# Mutating a nanobody against a plasmid stabilization protein

The target was a plasmid stabilization protein from Saganbacteria.

Target sequence: MIYFFKPSFKRLFKKLQALKRDQVLEAIEALKIVLESKKSIEGLGLKLLSNNIWEIRSSLKDRIIFTFDDEIITFVLVGNHDEVKRYLKNL

Starting nanobody, numbered sequentially along the chain: QVQLQESGGGLVQAGGSLRLSCAAAGRTSSLYVMGWFRQAPGKEREFVGTMERLGGRTYYADSVKGRFIISRDNAKNTVYLQMNSLKPEDTAVYYCAADDLPVKRAEQIDYWGQGTQVTVSS

This is the structural model for those sequences.
């Protein structure tokens, strides 16, 4: 697996408070375990949204959006439900 | 603010070994990845290898895999690069790199050291 981070994701990540940044990093680590070992992880919330666009949960209210194609993972956005919905409409 | 300081570069004969060190200072608790890039004359800065804080994951460029070993001393906020079976093609300025995210592309790295020269003579 190859992992990339869009500038949009990095900008949003840097605005998060320390606790939320740690939750995001833990969710990314859990995603890596799932993809590399093919084991499920409870609470990750891995979900296909559209085509090659996926989400995982970093907390009860926050989600991480990424694209997944041909062993390439690109992290695009971290945000709440409304921000994710807006992203999908504005593609 | 994070400051990175490399040490351990120098001149070595082909087939030899060197160990580079990189000490991190400042707000190091946010760092997730530390690692190494290198730049040979006339070339772009290239990925050598990284180590992530959680999970102990290491990633290496194909050109160094099996010869270079990254290790980390979290108590000292220091990452090491053990370079074995060195080749003239390994000649470059080696840069310590660090970031809050597990990035591997030079353009996404926030923190860089000043670089240390490694020269491998045939």
């Amino acid at each position: 697996m190859i992992y990339f981070f869009k500038p949009s994701f990095k900008r949003l990540f840097k605005k998060l408070q320390a606790l939320k940044r740690d939750q995001v990093l833990e969710a990314i680590e859990a995603l890596k375990i799932v993809l590399e070992s093919k084991k499920s992880i409870e609470g990750l919330g891995l979900k296909l949204l559209s085509n090659n666009i996926w989400e995982i949960r970093s907390s009860l209210k926050d989600r991480i959006i990424f694209t997944f194609d041909d062993e390439i993972i690109t992290f695009v956005l971290v945000g709440n439900h409304d921000e994710v919905k807006r992203y999908l409409k504005n593609l | 603010q994070v400051q990175l300081q490399e040490s351990g570069g120098g001149l070595v004969q082909a087939g030899g070994s060197l160990r580079l060190s990189c000490a991190a200072a400042g707000r190091t608790s946010s760092l997730y990845v530390m690692g190494w890039f290198r730049q040979a004359p006339g070339k772009e800065r290239e990925f050598v290898g990284t180590m992530e804080r959680l999970g102990g994951r290491t990633y290496y460029a194909d050109s160094v895999k099996g010869r270079f070993i990254i290790s980390r001393d979290n108590a000292k906020n220091t990452v090491y690069l053990q370079m074995n079976s060195l080749k003239p093609e390994d000649t470059a300025v080696y840069y310590c790199a660090a970031d809050d995210l597990p990035v591997k592309r030079a353009e996404q790295i926030d923190y860089w050291g000043q670089g240390t020269q490694v020269t491998v003579s045939s």

All structures and outcomes here were predicted rather than measured, and real binding may differ.

## Round 1: Arg57 and Asp100

The binder received asparagine in place of Arg57 in CDR2 and glutamate in place of Asp100 in CDR3. Arg57 had formed salt bridges with target Glu29 and Glu36 while pressing against the like-charged Lys32. Asp100 had only grazed target Phe13 and Leu25.

Carrying both mutations, the binder was predicted to bind more strongly than the starting design, and it became the reference. Asn57 only brushed target Glu29, while Glu100 rested against target Lys14. Reduced repulsion or glutamate's longer reach may have helped.

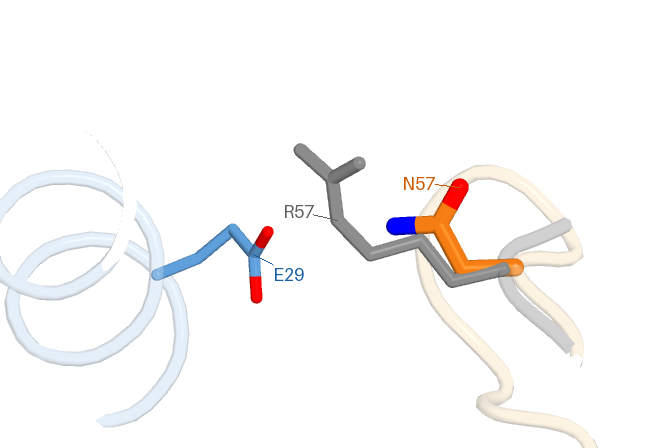
Asparagine in place of Arg57 near target Glu29, with the old binder overlaid on the new pose (old side chain gray, new orange, target blue). These views use one predicted model apiece and draw its polar contacts as dashes; some don't hold up in repeat predictions, and the text doesn't count them.

## Round 2: Asp99 and Pro102

CDR3 took arginine in place of Asp99, which had paired with target Lys10, and methionine in place of Pro102, which had touched target Phe5.

The predicted effect on binding was highly unfavorable. The variant could not be placed reliably on the target. Reversing a charge opposite lysine was a plausible cause, as was losing proline's rigidity.

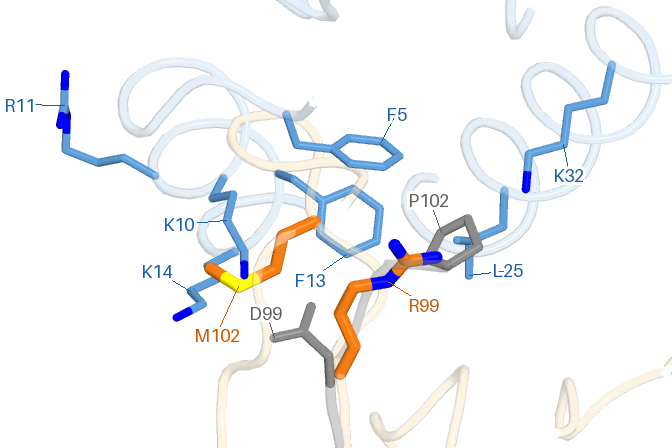
Arginine in place of Asp99 and methionine in place of Pro102, overlaid on the earlier pose near target Phe5 and Lys10.

## Round 3: Tyr32 and Leu101

The binder gained serine in place of Tyr32 in CDR1 and glutamate in place of Leu101 in CDR3. Tyr32 had leaned on target Leu25, and Leu101 had nestled among target Phe5, Phe9, Lys10 and Phe13.

If tested, this pair was expected to finish far behind the reference. No dependable pose emerged. Burying a charge among aromatic rings is usually costly, though the serine may also have contributed.

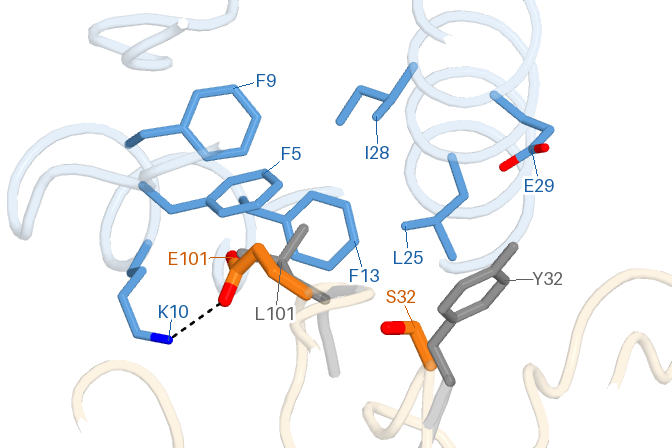
Glutamate in place of Leu101 and serine in place of Tyr32, with target Phe5, Phe9, Phe13 and Leu25.

## Round 4: Asn57

Next came leucine in place of Asn57, the CDR2 residue that had brushed target Glu29.

With leucine, the binder's predicted interaction roughly matched that of the reference, so asparagine stayed. Leu57 found no consistent partner, suggesting that neither side chain contributed much at this stage.

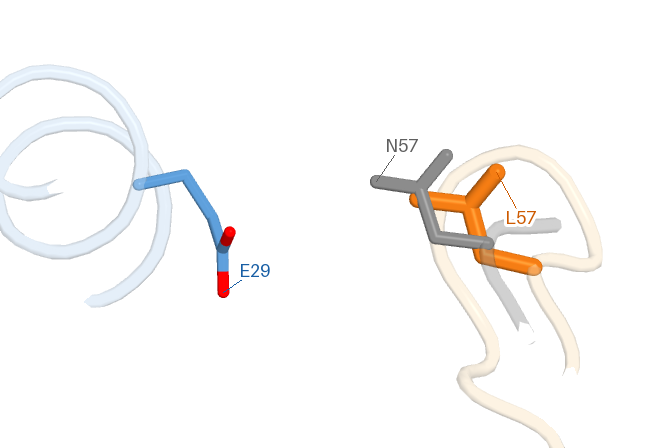
Leucine in place of Asn57, with target Glu29.

## Round 5: Arg53 and Asp99

This round put glycine in place of Arg53 in CDR2 and glutamate in place of Asp99 in CDR3. The old residues had formed salt bridges with target Asp22 and Lys10, respectively.

The computed effect was unfavorable for binding. Glu99 preserved its bridge, whereas Gly53 made no lasting contact. The missing arginine seemed the likelier cause, although this pair could not establish that.

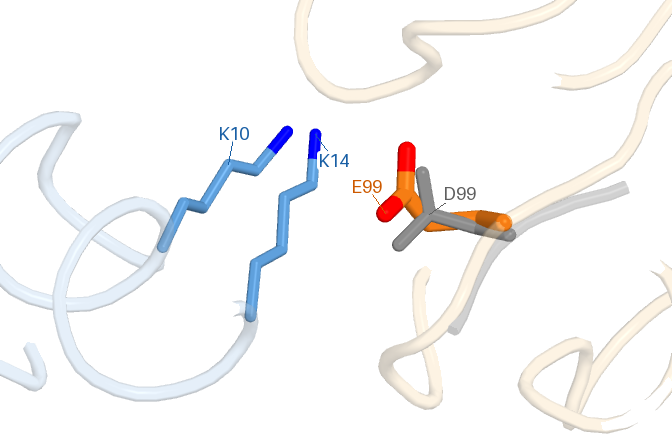
Glutamate in place of Asp99, with target Lys10 and Lys14.

## Round 6: Pro102 and Gln108

CDR3 received tyrosine in place of Pro102 and aspartate in place of Gln108. Pro102 had touched target Phe5. Gln108 had lain against target Phe4, hydrogen-bonded to the backbone of Phe5 and made a backbone hydrogen bond to Lys10.

In a test, this variant was expected to trail the reference badly. Its position on the target was uncertain. Aspartate lacks glutamine's reach and side-chain hydrogen bond donor, and tyrosine might have distorted the loop.

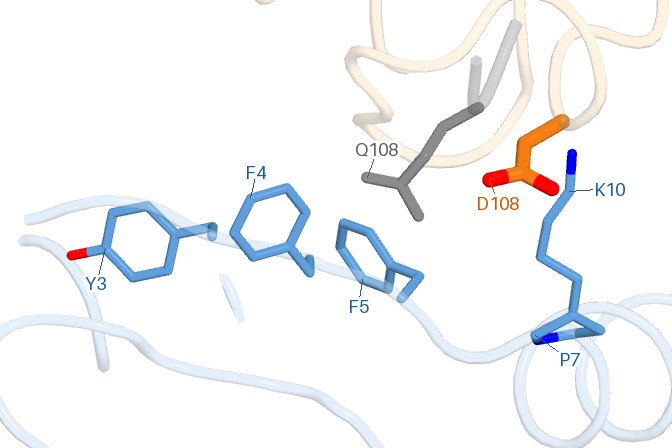
Aspartate in place of Gln108, with target Phe4, Phe5 and Lys10.

## Round 7: Arg53 and Asp99

The binder took serine in place of Arg53 and asparagine in place of Asp99, changing the partners of target Asp22 and Lys10.

Carrying these mutations, it formed a far weaker predicted interaction than the reference. Neither new residue held a contact, suggesting that small, neutral polar groups could not substitute for the two charges.

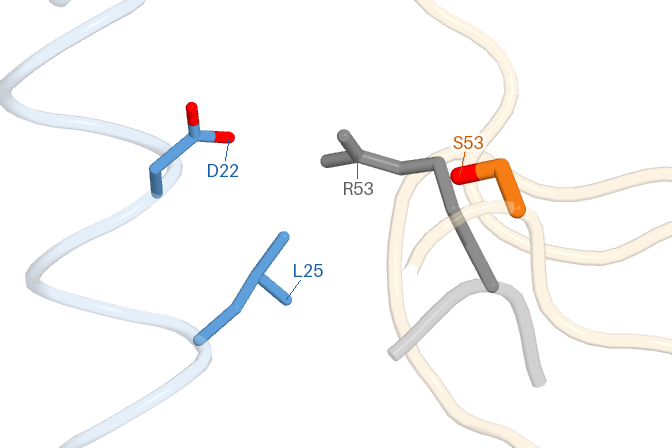
Serine in place of Arg53, with target Asp22 and Leu25.

## Round 8: Asp99 and Gln108

CDR3 was given leucine in place of Asp99 and asparagine in place of Gln108. Asp99 had bridged to target Lys10, while Gln108 had engaged target Phe4, Phe5 and Lys10.

The modelled effect on binding was strongly unfavorable, and no trustworthy pose was found. Leucine cannot form a salt bridge, and asparagine may have been too short to reach the target's backbone.

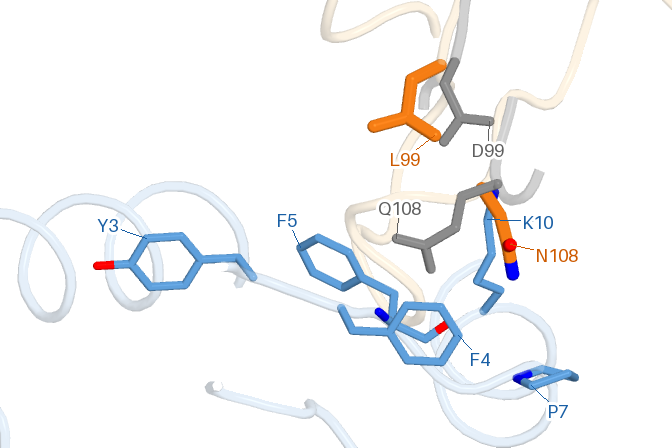
Leucine in place of Asp99 and asparagine in place of Gln108, overlaid on the earlier pose near target Phe4, Phe5 and Lys10.

## Round 9: Arg53 and Leu101

The binder received histidine in place of Arg53, the partner of target Asp22, and phenylalanine in place of Leu101, which had occupied the target's phenylalanine cluster.

If tested, the pair was expected to fall far behind the reference. Without a reliable pose, the reasons remained guesses: histidine is mostly uncharged, and another ring might have crowded the cluster.

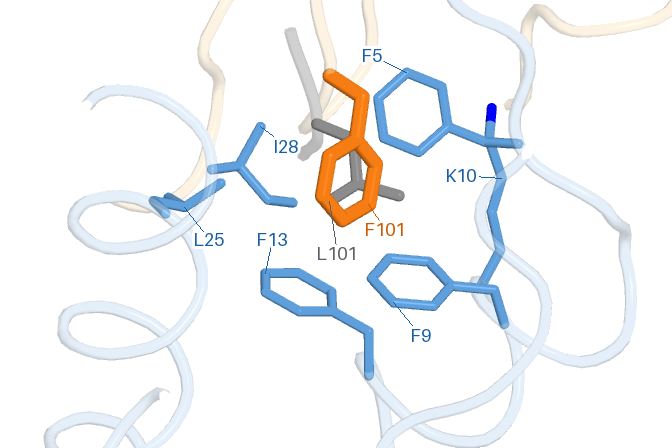
Phenylalanine in place of Leu101, with target Phe5, Phe9 and Phe13.

## Round 10: Tyr32

CDR1 took aspartate in place of Tyr32, which had leaned on target Leu25.

Carrying aspartate, the binder was predicted to bind far more strongly, and it became the new reference. Asp32 still touched target Leu25. Elsewhere, binder Leu54 met target Glu26, binder Asn57 hydrogen-bonded to target Glu29, and binder Glu100 moved from target Lys14 to Phe13. The loops may have settled differently, since Asp32's own contact did not explain the gain.

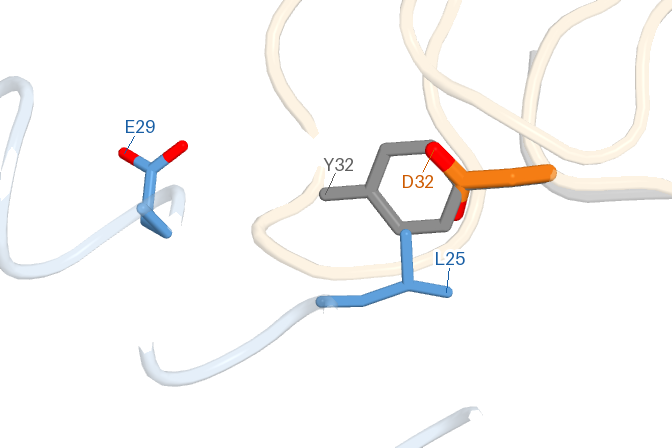
Aspartate in place of Tyr32, with target Leu25 and Glu29.

## Round 11: Val33

Next came leucine in place of Val33, a CDR1 residue with no regular target contact.

The predicted effect was about neutral, and valine was retained. Leu33 likewise found no partner, probably lying too far away. Binder Glu100 regained target Lys14, while binder Gln108 lost its packing against target Phe5.

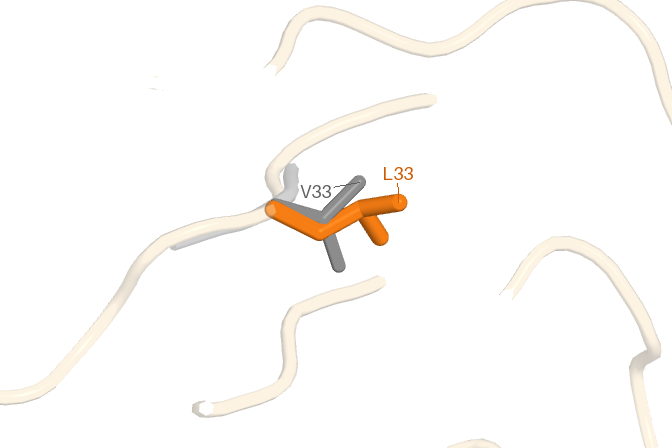
Leucine in place of Val33, with no target residue near enough to draw.

## Round 12: Asp32 and Pro102

The binder received serine in place of Asp32 and asparagine in place of Pro102. Both old residues had touched target Leu25, and the proline also Phe5.

Put to a test, this variant was expected to land far behind the reference. Ser32 merely skimmed target Leu25, and Asn102 target Phe5 and Lys32. Binder Leu54, Asn57 and Gln108 also lost contacts, suggesting that looser packing had spread across the interface.

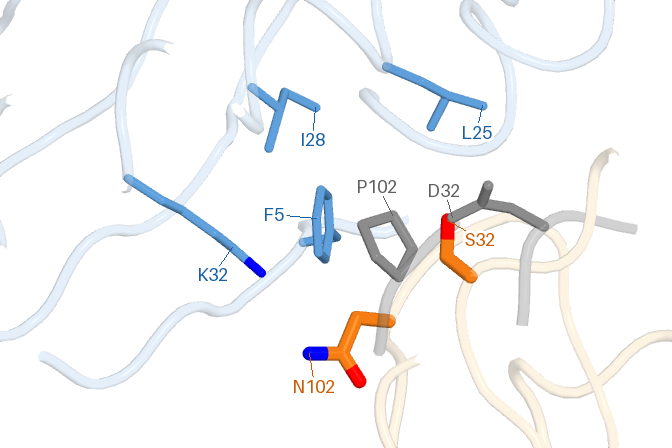
Serine in place of Asp32 and asparagine in place of Pro102, with target Phe5, Leu25 and Lys32.

## Round 13: Glu100 and Val103

CDR3 took aspartate in place of Glu100, which had rested on target Phe13, and asparagine in place of Val103, which had rested on target Phe5.

With these mutations, the predicted interaction was weaker than that of the reference. Both contacts survived, and binder Leu54 gained one with target Asp22, so contacts alone offered no explanation. Perhaps polar asparagine suited an aromatic neighbor less well, or the shorter acid fitted less snugly.

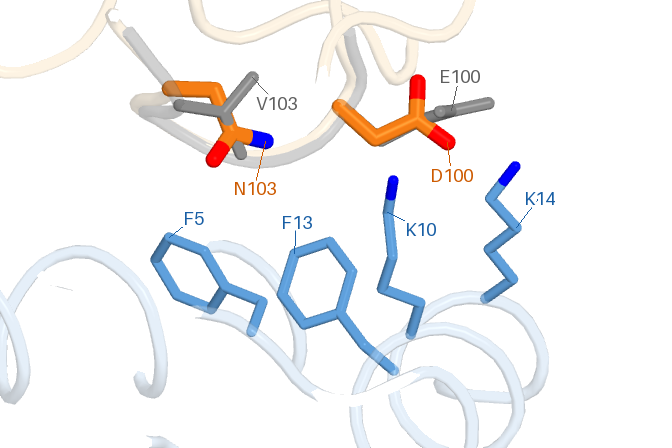
Aspartate in place of Glu100 and asparagine in place of Val103, with target Phe5 and Phe13.

## Round 14: Arg53 and Leu101

The binder was given tyrosine in place of Arg53, which had bridged to target Asp22, and methionine in place of Leu101, which had sat in the target's phenylalanine cluster.

The computed effect on binding was very unfavorable. Met101 kept leucine's partners, but Tyr53 held none, and binder Glu100 lost target Phe13. The broken salt bridge was a likely contributor, though methionine could not be cleared.

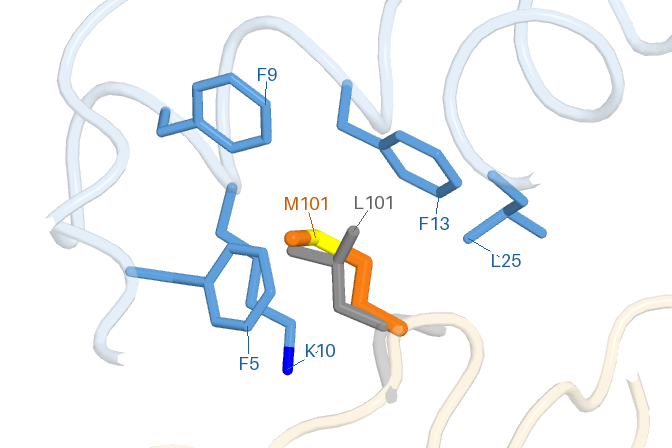
Methionine in place of Leu101, with target Phe5, Phe9, Lys10 and Phe13.

## Round 15: Leu54 and Arg105

This round put isoleucine in place of both Leu54 in CDR2 and Arg105 in CDR3. Leu54 had touched target Leu25 and Glu26, and Arg105 had touched target Phe4.

If tested, the pair was expected to come out ahead, and it became the reference. Both isoleucines kept the same partners. A nonpolar side chain may have suited target Phe4 better, or different branching may have improved the fit in CDR2.

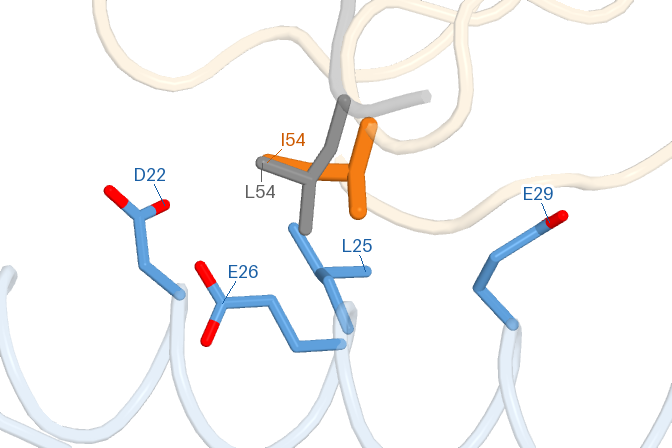
Isoleucine in place of Leu54, with target Leu25 and Glu26.

## Round 16: Arg53

The binder received only leucine in place of Arg53, the salt-bridge partner of target Asp22.

Carrying leucine, it formed a far weaker predicted interaction than the reference. Leu53 had no stable contact, binder Glu52 lost its bridge to target Lys32, and binder Ile54 left target Leu25 and Glu26. This lone mutation suggested that arginine anchored CDR2, consistent with the setbacks in every pair that had removed it.

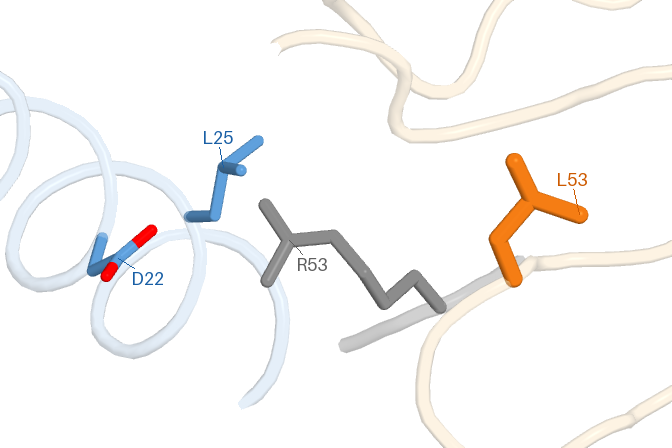
Leucine in place of Arg53, with target Asp22 and Leu25.

## What this target wants from a binder

The best design came from round 15 and was predicted to bind far better than the start. Its new residues were Asp32, Ile54, Asn57, Glu100 and Ile105.

Final sequence: QVQLQESGGGLVQAGGSLRLSCAAAGRTSSLDVMGWFRQAPGKEREFVGTMERIGGNTYYADSVKGRFIISRDNAKNTVYLQMNSLKPEDTAVYYCAADELPVKIAEQIDYWGQGTQVTVSS

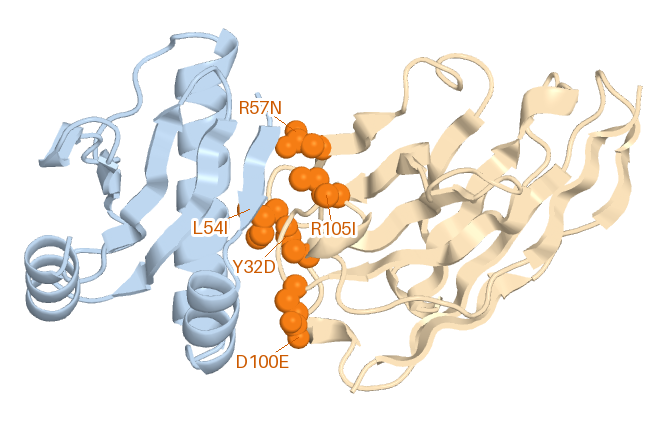
The final complex, with the target pale blue, the binder pale orange and the mutated side chains as orange spheres.

The predictions favored a nonpolar CDR3 surface against the target's phenylalanines: Leu101 within the cluster, Pro102 and Val103 on target Phe5, and Ile105 on target Phe4. Alongside, binder Gln108 supplied an amide long enough to reach the target's backbone.

Around that core, they favored complementary charges, most clearly binder Arg53 opposite target Asp22. Binder acids at 99 and 110 met target Lys10, the latter also Lys14, and binder Glu52 met target Lys32. At binder position 32, aspartate was much preferred to tyrosine.

The predictions argued against replacing binder Arg53. Less certainly, because those mutations came in pairs, they also discouraged removing the acid at 99, shortening Gln108, replacing Leu101 or Pro102, and making Val103 polar.